Replacements in a nanobody modelled against an antitoxin SocA-like Panacea domain-containing protein

The starting design was a 115-residue nanobody (VHH), modelled lying against a bacterial antitoxin SocA-like Panacea domain-containing protein with both its CDRs and its framework. All structures and effects on binding here came from prediction, and none was measured.

Target sequence: MYTAVDLSKYIVNKCVADGHPISNLQLQKILYYIQVEFLKQGKTAFTDQIEAWQFGPVVPNAYYYFCGFGAMRITEQYDGAAQPLAEDIDSIDNIVQEKSTMNPWQVVADTHRPGGAWESIYRDGEGNHQVIPLAVMRKLG

Starting nanobody: EVQLVESGGGLVQTGDSLRLSCAASGSIDSYDQMAWFRQAPGKQRELVARVIYGGRTEYADFAKVRFTISRDTAKQTVYLQMSSLRPEDTAVYYCAVLDDFANYWGQGTQVTVSS

Here is the predicted structure of the unmutated complex.
């Protein structure tokens, strides 16, 4: 179990070291997919809430930590990053590598899929900023 | 285009109150959130409080009891009422309007709390 901010520092640091820094938008989608993957394994990556925003799921605690970059790529490296457990590291790293190298708009579109967790909460804006419950992510994510 | 102007900062004593104001000079109705951030010397900018779609407010832990964010939609103004100020509240306070992409920031207003 990690905090979303500490996991975000790990993700950001890895992307910078790999030569592919990511934006805050991309970071939020990566956090979402990590949580969905952990739910498939019967556990959670973090307890921070995930909300349905216009361009997909967002973890507000992580979003506000990095929002000083605006839409720009996060190029800073951070102390105090999470140290993923041996049992978790492959799941986390595979998602980071896959999602960080995709077109960000394709990642957003994937989170918007009909019948998915985000759409069921967002409902064309009626659910903007509402929490996406873990049960909904487990079932529909 | 949105331009934001903060005001109301200044030098105050421990225990005092201040109200910060942020006036917007363009339409803010299309943005999901208005927020106050602060940045103390040598520290990272941090969220103080936000008001979001539908009027819901959220606060950082240090602000929950002592600070209140509010919005006057007729004046396109957001406020931060700060009470029981402490020296650790000394910072530049920034107003922002936010969505998934676009961020508009004010220039900031200095708040200094002397012991």
């Amino acid at each position: 179990m990690y905090t979303a901010v500490d996991l975000s520092k790990y993700i950001v640091n890895k992307c910078v070291a790999d030569g592919h820094p990511i934006s805050n938008l991309q970071l939020q989608k990566i956090l979402y997919y990590i949580q969905v993957e952990f739910l498939k394994q019967g556990k959670t990556a973090f307890t921070d809430q995930i909300e349905a925003w216009q361009f997909g799921p967002v973890v507000p605690n992580a979003y506000y930590y990095f929002c000083g970059f605006g839409a720009m790529r996060i190029t800073e490296q951070y102390d105090g990053a999470a140290q993923p457990l041996a049992e978790d590291i492959d799941s986390i790293d595979n998602i980071v590598q896959e999602k960080s190298t995709m077109n960000p708009w394709q990642v957003v579109a994937d989170t918007h899929r009909p019948g998915g967790a985000w759409e069921s909460i967002y409902r064309d804006g009626e659910g903007n900023h509402q929490v996406i419950p873990l049960a909904v992510m487990r079932k529909l994510g | 285009e949105v331009q934001l102007v903060e005001s109301g900062g200044g030098l105050v004593q421990t225990g005092d109150s201040l109200r910060l104001s942020c006036a917007a000079s363009g339409s803010i109705d299309s943005y999901d959130q208005m927020a106050w951030f602060r940045q103390a010397p040598g520290k990272q900018r941090e969220l103080v409080a936000r008001v979001i779609y539908g009027g819901r407010t959220e606060y950082a832990d240090f602000a929950k009891v002592r600070f209140t964010i509010s919005r006057d939609t007729a004046k396109q103004t957001v406020y931060l009422q700060m009470s029981s100020l402490r020296p650790e509240d000394t910072a530049v306070y920034y107003c922002a309007v936010l969505d998934d992409f676009a961020n508009y920031w004010g220039q900031g207003t200095q708040v200094t709390v002397s012991s």

Numbering runs sequentially along each chain and follows no antibody scheme.

Binder framework residues F37, Q44, L47 and W105 covered a helical stretch of the target at Y64, Y65 and C67. Target Y64 also met binder L98 and accepted or donated hydrogen bonds with binder Q33 and R50. In CDR3, the backbone of D99 bonded to target Y63, D100 lay against the target loop at W53 and F55, and F101 rested on target L25, F55 and W105. CDR1 and CDR2 reached the target loop around H129, while binder R50 and R56 formed salt bridges with target E51.

Each mutant was built on the current lead, initially this design, and compared with it. All replacements were in the binder.

1. Under D100S, predicted binding to the target was worse. The CDR3 aspartate had lain against target W53 and F55 and hydrogen-bonded to the F55 backbone. With serine, the model could not place the binder reliably. A carboxylate is a good partner for backbone NH groups, and a short, neutral hydroxyl may have been an inadequate substitute. The lead was unchanged.

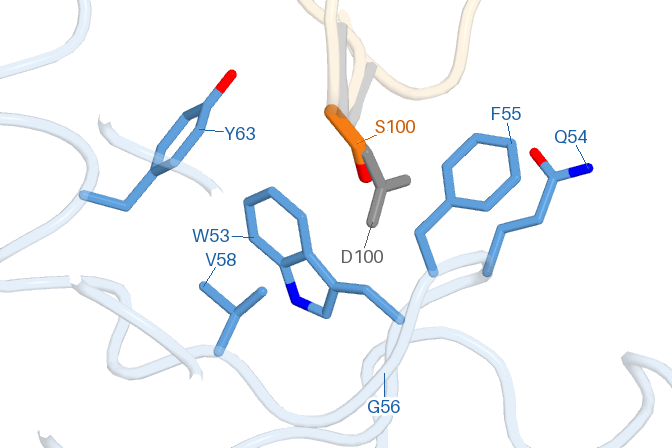
D100S, with the old side chain in gray, the new one in orange and target residues including W53, Q54 and F55 in blue. The close-ups each come from a single predicted structure, whose polar contacts are dashed; only those that persist from model to model count as bonds in the text.

2. The effect of F101K on predicted binding was about neutral. This CDR3 phenylalanine had touched target L25, F55 and W105. Lysine kept the aromatic partners but lost L25, and binder N103 gained contact with target G70. The hydrocarbon stem of lysine could apparently stand in for the ring. The replacement was not carried forward.

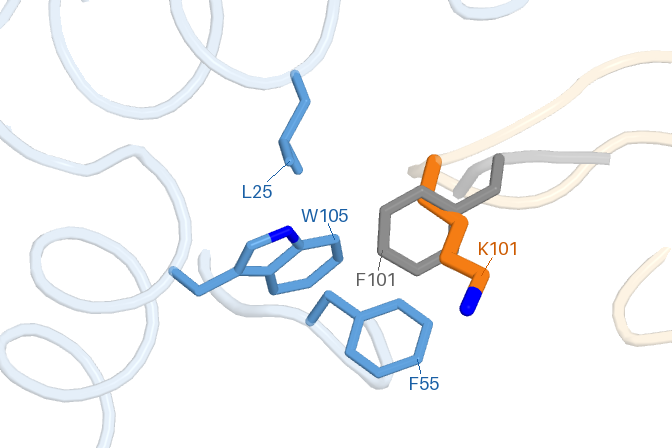
F101K with target L25, F55 and W105.

3. Q33W on the binder sent predicted binding far below the current lead. The CDR1 glutamine had sat among target W53, Y64 and H129, hydrogen-bonding to Y64. No dependable complex emerged with tryptophan, whose large, rigid ring probably could not reproduce that polar fit. Q33 stayed.

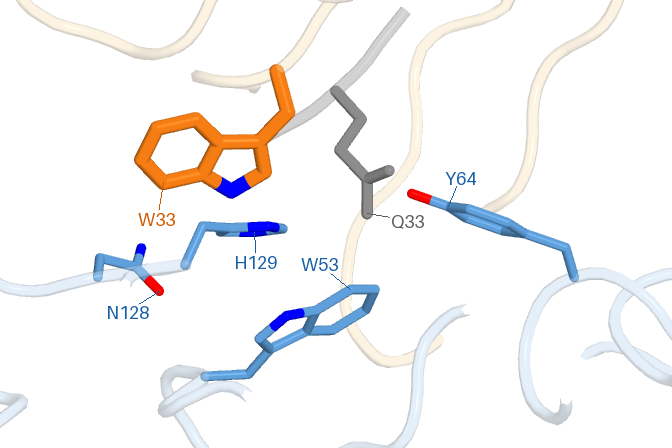
Q33W with target W53, Y64, N128 and H129.

4. For D32N, the predicted call was no real difference. The CDR1 aspartate had bonded to target N128 and leaned on H129. Asparagine held no lasting contact, and binder Q44 lost its bond to the target Y65 backbone. Since these losses cost little, the charge and contacts at position 32 seemed dispensable. The lead kept D32.

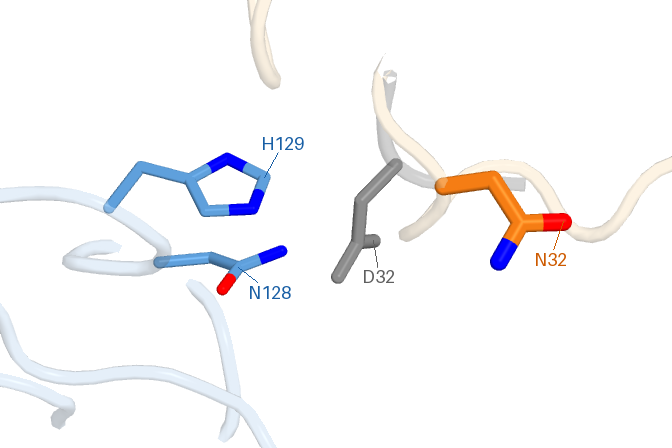
D32N with target N128 and H129.

5. Carrying Q33I, the nanobody was predicted to be a much weaker binder than the current lead, and its position on the target became uncertain. Isoleucine is far smaller than tryptophan, so bulk alone was an unlikely explanation for both results. Both removed the flexible amide that bonded to target Y64, the more plausible common cause. Q33 was again retained.

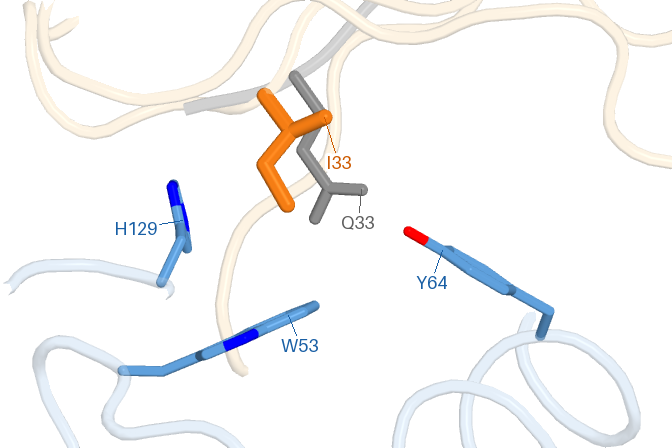
Q33I with target W53, Y64 and H129.

6. Under F101I, modelled binding was better. Isoleucine stayed against target F55 and W105 and gave up L25. A compact aliphatic side chain may have suited these rings, but lysine had touched the same residues without benefit, so the contacts did not explain the gain. This mutant became the current lead.

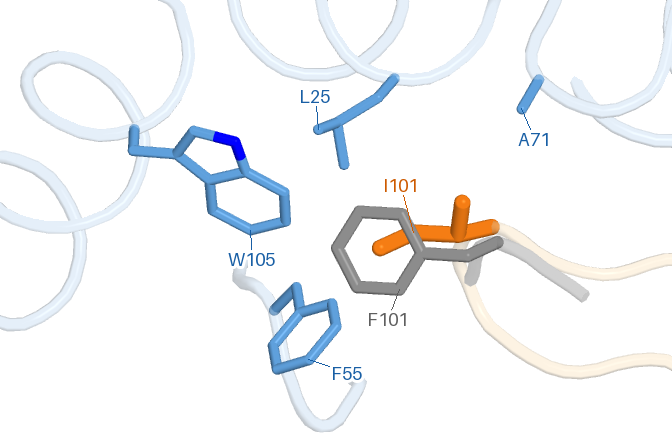
F101I with target L25, F55, A71 and W105.

7. The effect of D100Q on predicted binding was strongly detrimental. In the current lead, D100 fitted against target W53, Q54 and F55 and bonded to the F55 backbone. Glutamine left the binding mode unresolved. It can still form hydrogen bonds, but it is longer and uncharged, suggesting that polarity alone was insufficient here. It was dropped.

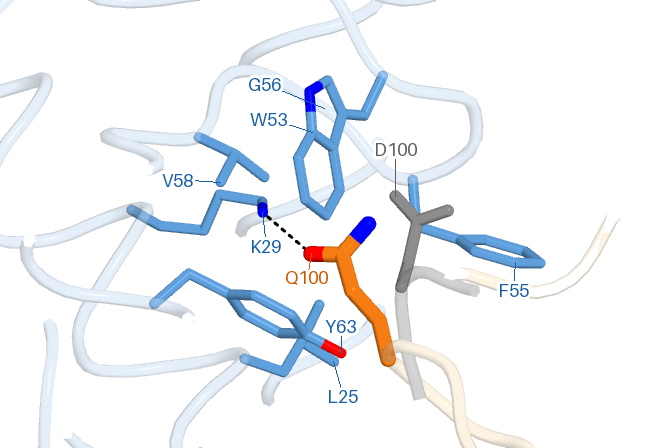
D100Q with target residues including K29, W53, F55 and Y63.

8. D100Y with N103Q put predicted binding far below the current lead. Tyrosine spread across target L25, W53, F55 and V58 and bonded to K29, but the bond to the F55 backbone was gone. In CDR3, N103 had only grazed target Y63, C67 and G70, whereas glutamine bonded to Y63 and lay against G70. Binder D99 lost its backbone bond to target Y63. The new contacts evidently did not compensate. Earlier mutants made the loss of D100 the likelier cause, though the replacements were not separated. Neither was kept.

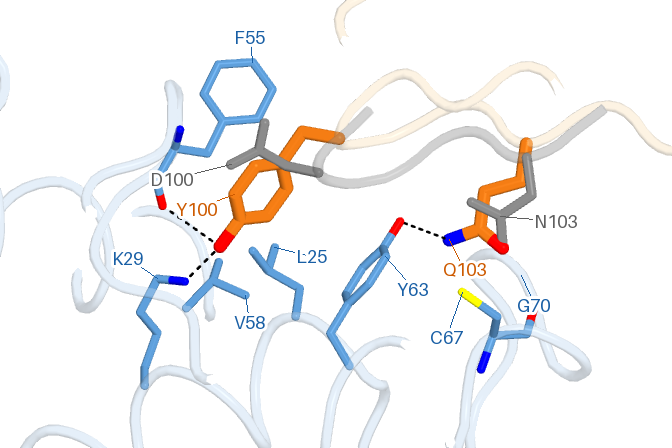
D100Y and N103Q with target residues including K29, F55, Y63 and G70.

9. For D100H, the predicted call was much worse, and the model settled on no trustworthy arrangement. Histidine offers hydrogen bonding from a bulky ring with no negative charge, which probably matched the target's W53 to F55 loop poorly. The aspartate remained.

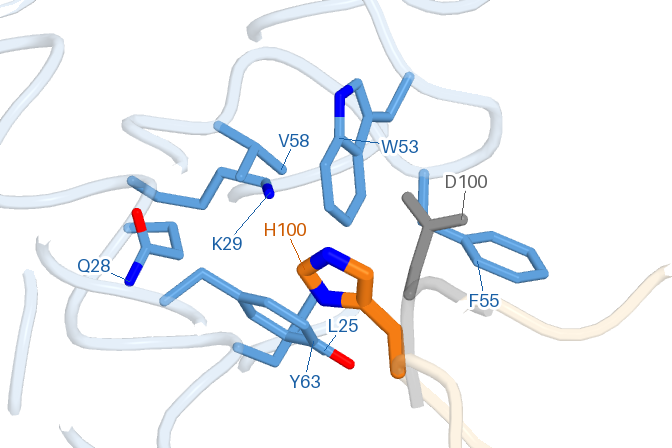
D100H with target residues including K29, W53, F55 and Y63.

10. Carrying I52L and N103S, the nanobody was predicted to be a stronger binder than the current lead. In CDR2, leucine rested on target H129 as isoleucine had. Serine turned the glancing contacts of N103 into a hydrogen bond to the target C67 backbone, and binder I101 gained a backbone-to-backbone bond with target A71. A smaller residue at 103 may have let CDR3 settle closer, but neither replacement was tested alone. Both entered the lead.

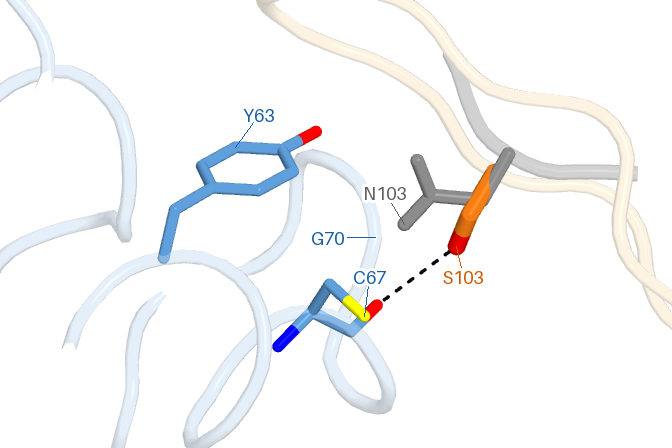
N103S with target Y63, C67 and G70.

11. Under L98Q, predicted binding was far worse, with no well-defined complex. This CDR3 leucine had only brushed target Y63 and Y64, so its direct contacts hardly accounted for the loss. It may have supported the loop's shape or provided a nonpolar surface beside the tyrosines, roles that suit an amide poorly. L98 stayed.

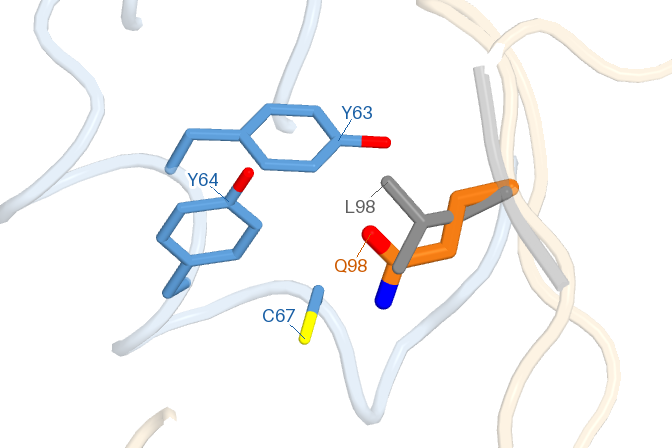
L98Q with target Y63, Y64 and C67.

12. The effect of D100I on modelled binding was severely detrimental. The aspartate had by now been bonding to the backbone of both target Q54 and F55. Isoleucine touched target L25, F55 and Y63, but its side chain cannot hydrogen-bond. Binder Q33 gained contact with target Y64 and lost H129, while the bonds from binder Q44 to target Y65 and binder I101 to target A71 disappeared. The disturbance suggested that D100 helped seat the whole binder, and the lead kept it.

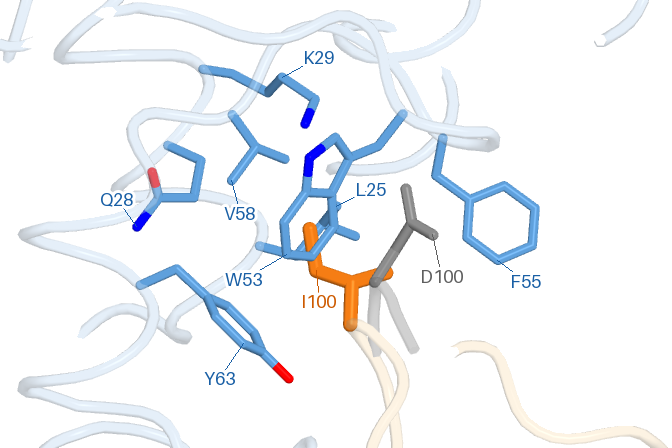
D100I with target residues including L25, W53, F55 and Y63.

13. D100W on the binder left predicted binding far down on the current lead, and no convincing placement was found. The aromatic neighbours, target W53 and F55, might seem to invite a ring, but tryptophan presumably crowded the loop and could not replace the carboxylate's backbone bonds. It was discarded.

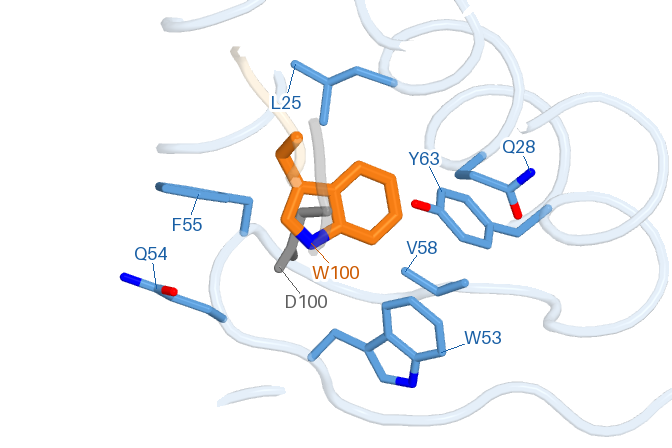
D100W with target residues including W53, Q54, F55 and Y63.

14. For R50Y with E58I, the predicted call was much worse. In CDR2, R50 had formed a salt bridge with target E51 and had both touched and bonded to target Y64. Binder E58 had sat near the like-charged target E51. The mutant had no reliable docked structure. Any relief of repulsion was perhaps outweighed by losing the arginine, although the blame could not be divided. Neither replacement was carried forward.

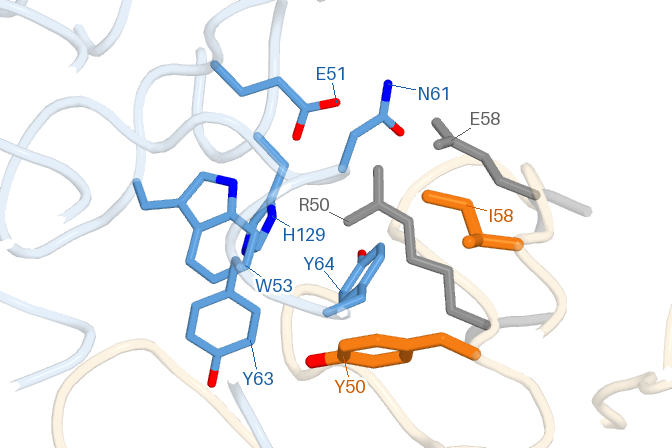
R50Y and E58I with target residues including E51, W53 and Y64.

15. Carrying L98K, the nanobody was expected to bind much more weakly than the current lead, and the model could not fix its position. Like glutamine, lysine put a polar tip where leucine had skimmed target Y63 and Y64. The results together suggested a sheltered position that accepted polar groups badly. The lead was unchanged.

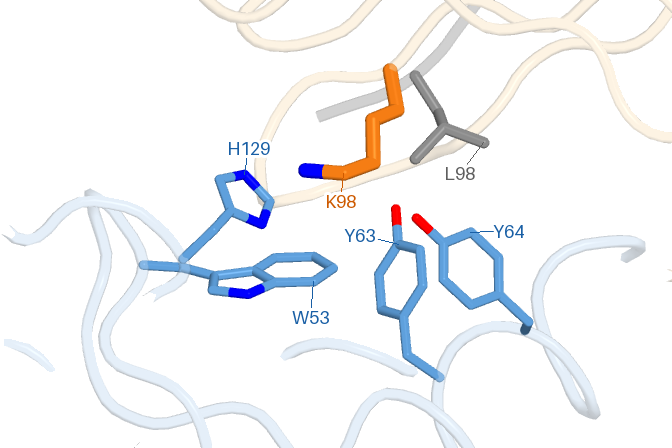
L98K with target W53, Y63, Y64 and H129.

16. Under I101Q, predicted binding was essentially unaffected. Isoleucine had touched target F55, A71 and W105. Glutamine touched L25, F55 and W105 and preserved the backbone bond with A71, while binder Q33 lost contact with target H129. Position 101 thus seemed to need neither an aromatic nor a strictly nonpolar side chain. I101 was retained.

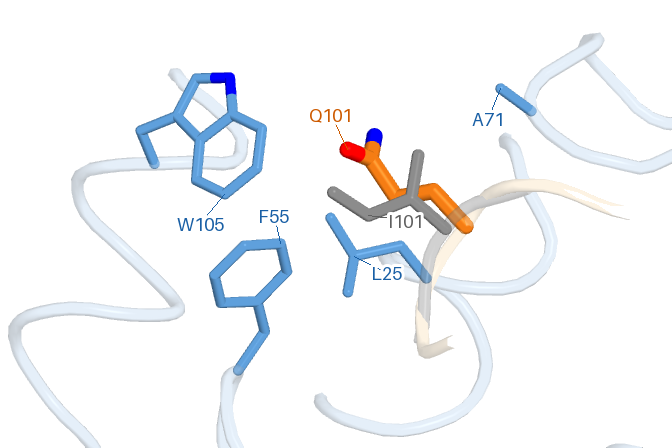
I101Q with target L25, F55, A71 and W105.

17. The effect of G54D on predicted binding was strongly favorable. Neither glycine nor aspartate at this CDR2 position made lasting contact with the target. Elsewhere, binder R56 moved its hydrogen bond from the backbone of target H129 to that of N128, and binder L98 gained contact with target C67. Binder Q33 lost target H129, and binder R50 lost its salt bridge with target E51. These shifts did not clearly explain the gain, though replacing a flexible glycine may have steadied CDR2. This mutant became the current lead.

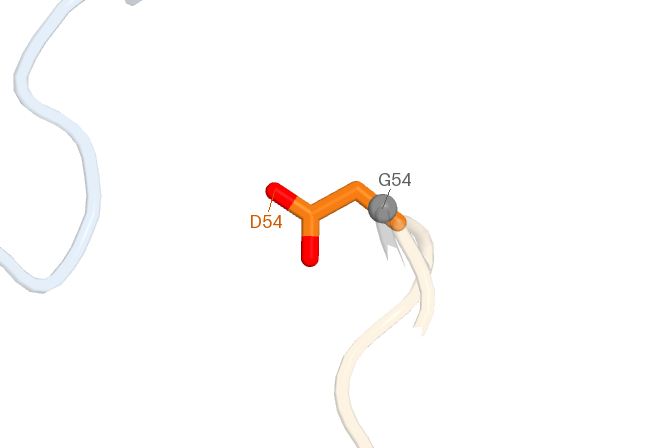
G54D, with no target residue near enough to be drawn.

18. L98M on the binder brought predicted binding down against the current lead. Leucine had been resting on target Y63, Y64 and C67, and methionine kept only the tyrosines. Binder S103 lost a bond to the target G70 backbone, while binder Q33 regained target H129. The penalty was milder than with glutamine or lysine, consistent with a preference for a nonpolar side chain and particularly for leucine's branched shape. L98 stayed.

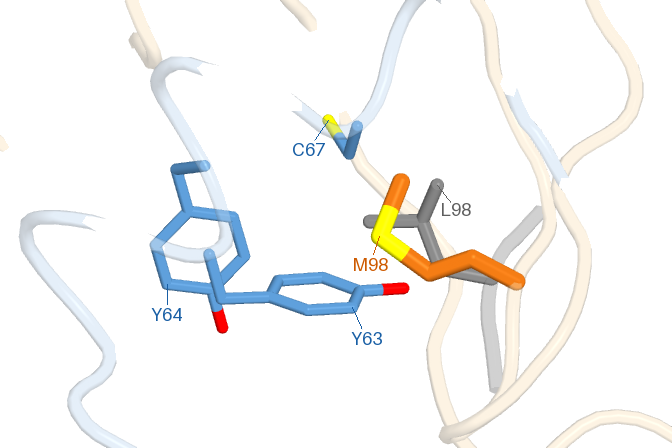
L98M with target Y63, Y64 and C67.

The best design overall was mutant 17, carrying I52L, G54D, F101I and N103S. It was predicted to bind far better than the starting design, with a confidently modelled interface.

Final nanobody: EVQLVESGGGLVQTGDSLRLSCAASGSIDSYDQMAWFRQAPGKQRELVARVLYDGRTEYADFAKVRFTISRDTAKQTVYLQMSSLRPEDTAVYYCAVLDDIASYWGQGTQVTVSS

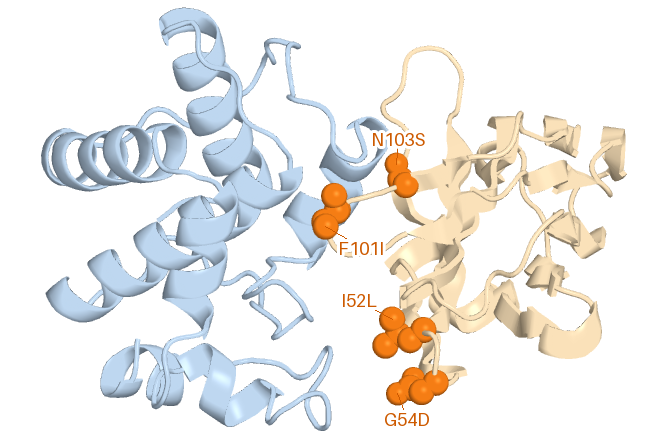
The whole final complex, with the target in pale blue, the binder in pale orange and the side chains that differ from the start as orange spheres.

For this target, the predictions favored a binder that covered the helical stretch from Y63 to G68 and hydrogen-bonded to nearby backbone. The clearest preference was for aspartate at binder position 100, bonded to the backbone of target Q54 and F55. Smaller, longer, aliphatic and aromatic substitutes all fared worse. Around target Y64, the predictions favored glutamine at binder position 33 and leucine at 98. Binder R50 also bonded to this tyrosine, but was only replaced together with E58, and its salt bridge to target E51 was absent from the best design. Binder framework residues F37, Q44, L47 and W105 completed the patch and were never varied.

At the edges, the predictions favored serine at binder position 103, bonded to the backbone of target C67 and G70, in combination with leucine at 52. Binder position 101, against target F55 and W105, was tolerant: isoleucine improved on phenylalanine, and glutamine did about as well as isoleucine. Binder position 32 accepted asparagine, and aspartate was strongly favored over glycine at 54 without steadily touching the target. The changes to avoid, by these predictions, were trading the carboxylate at 100 for more nonpolar contact, putting a hydrophobic residue at 33, and putting a polar or charged one at 98.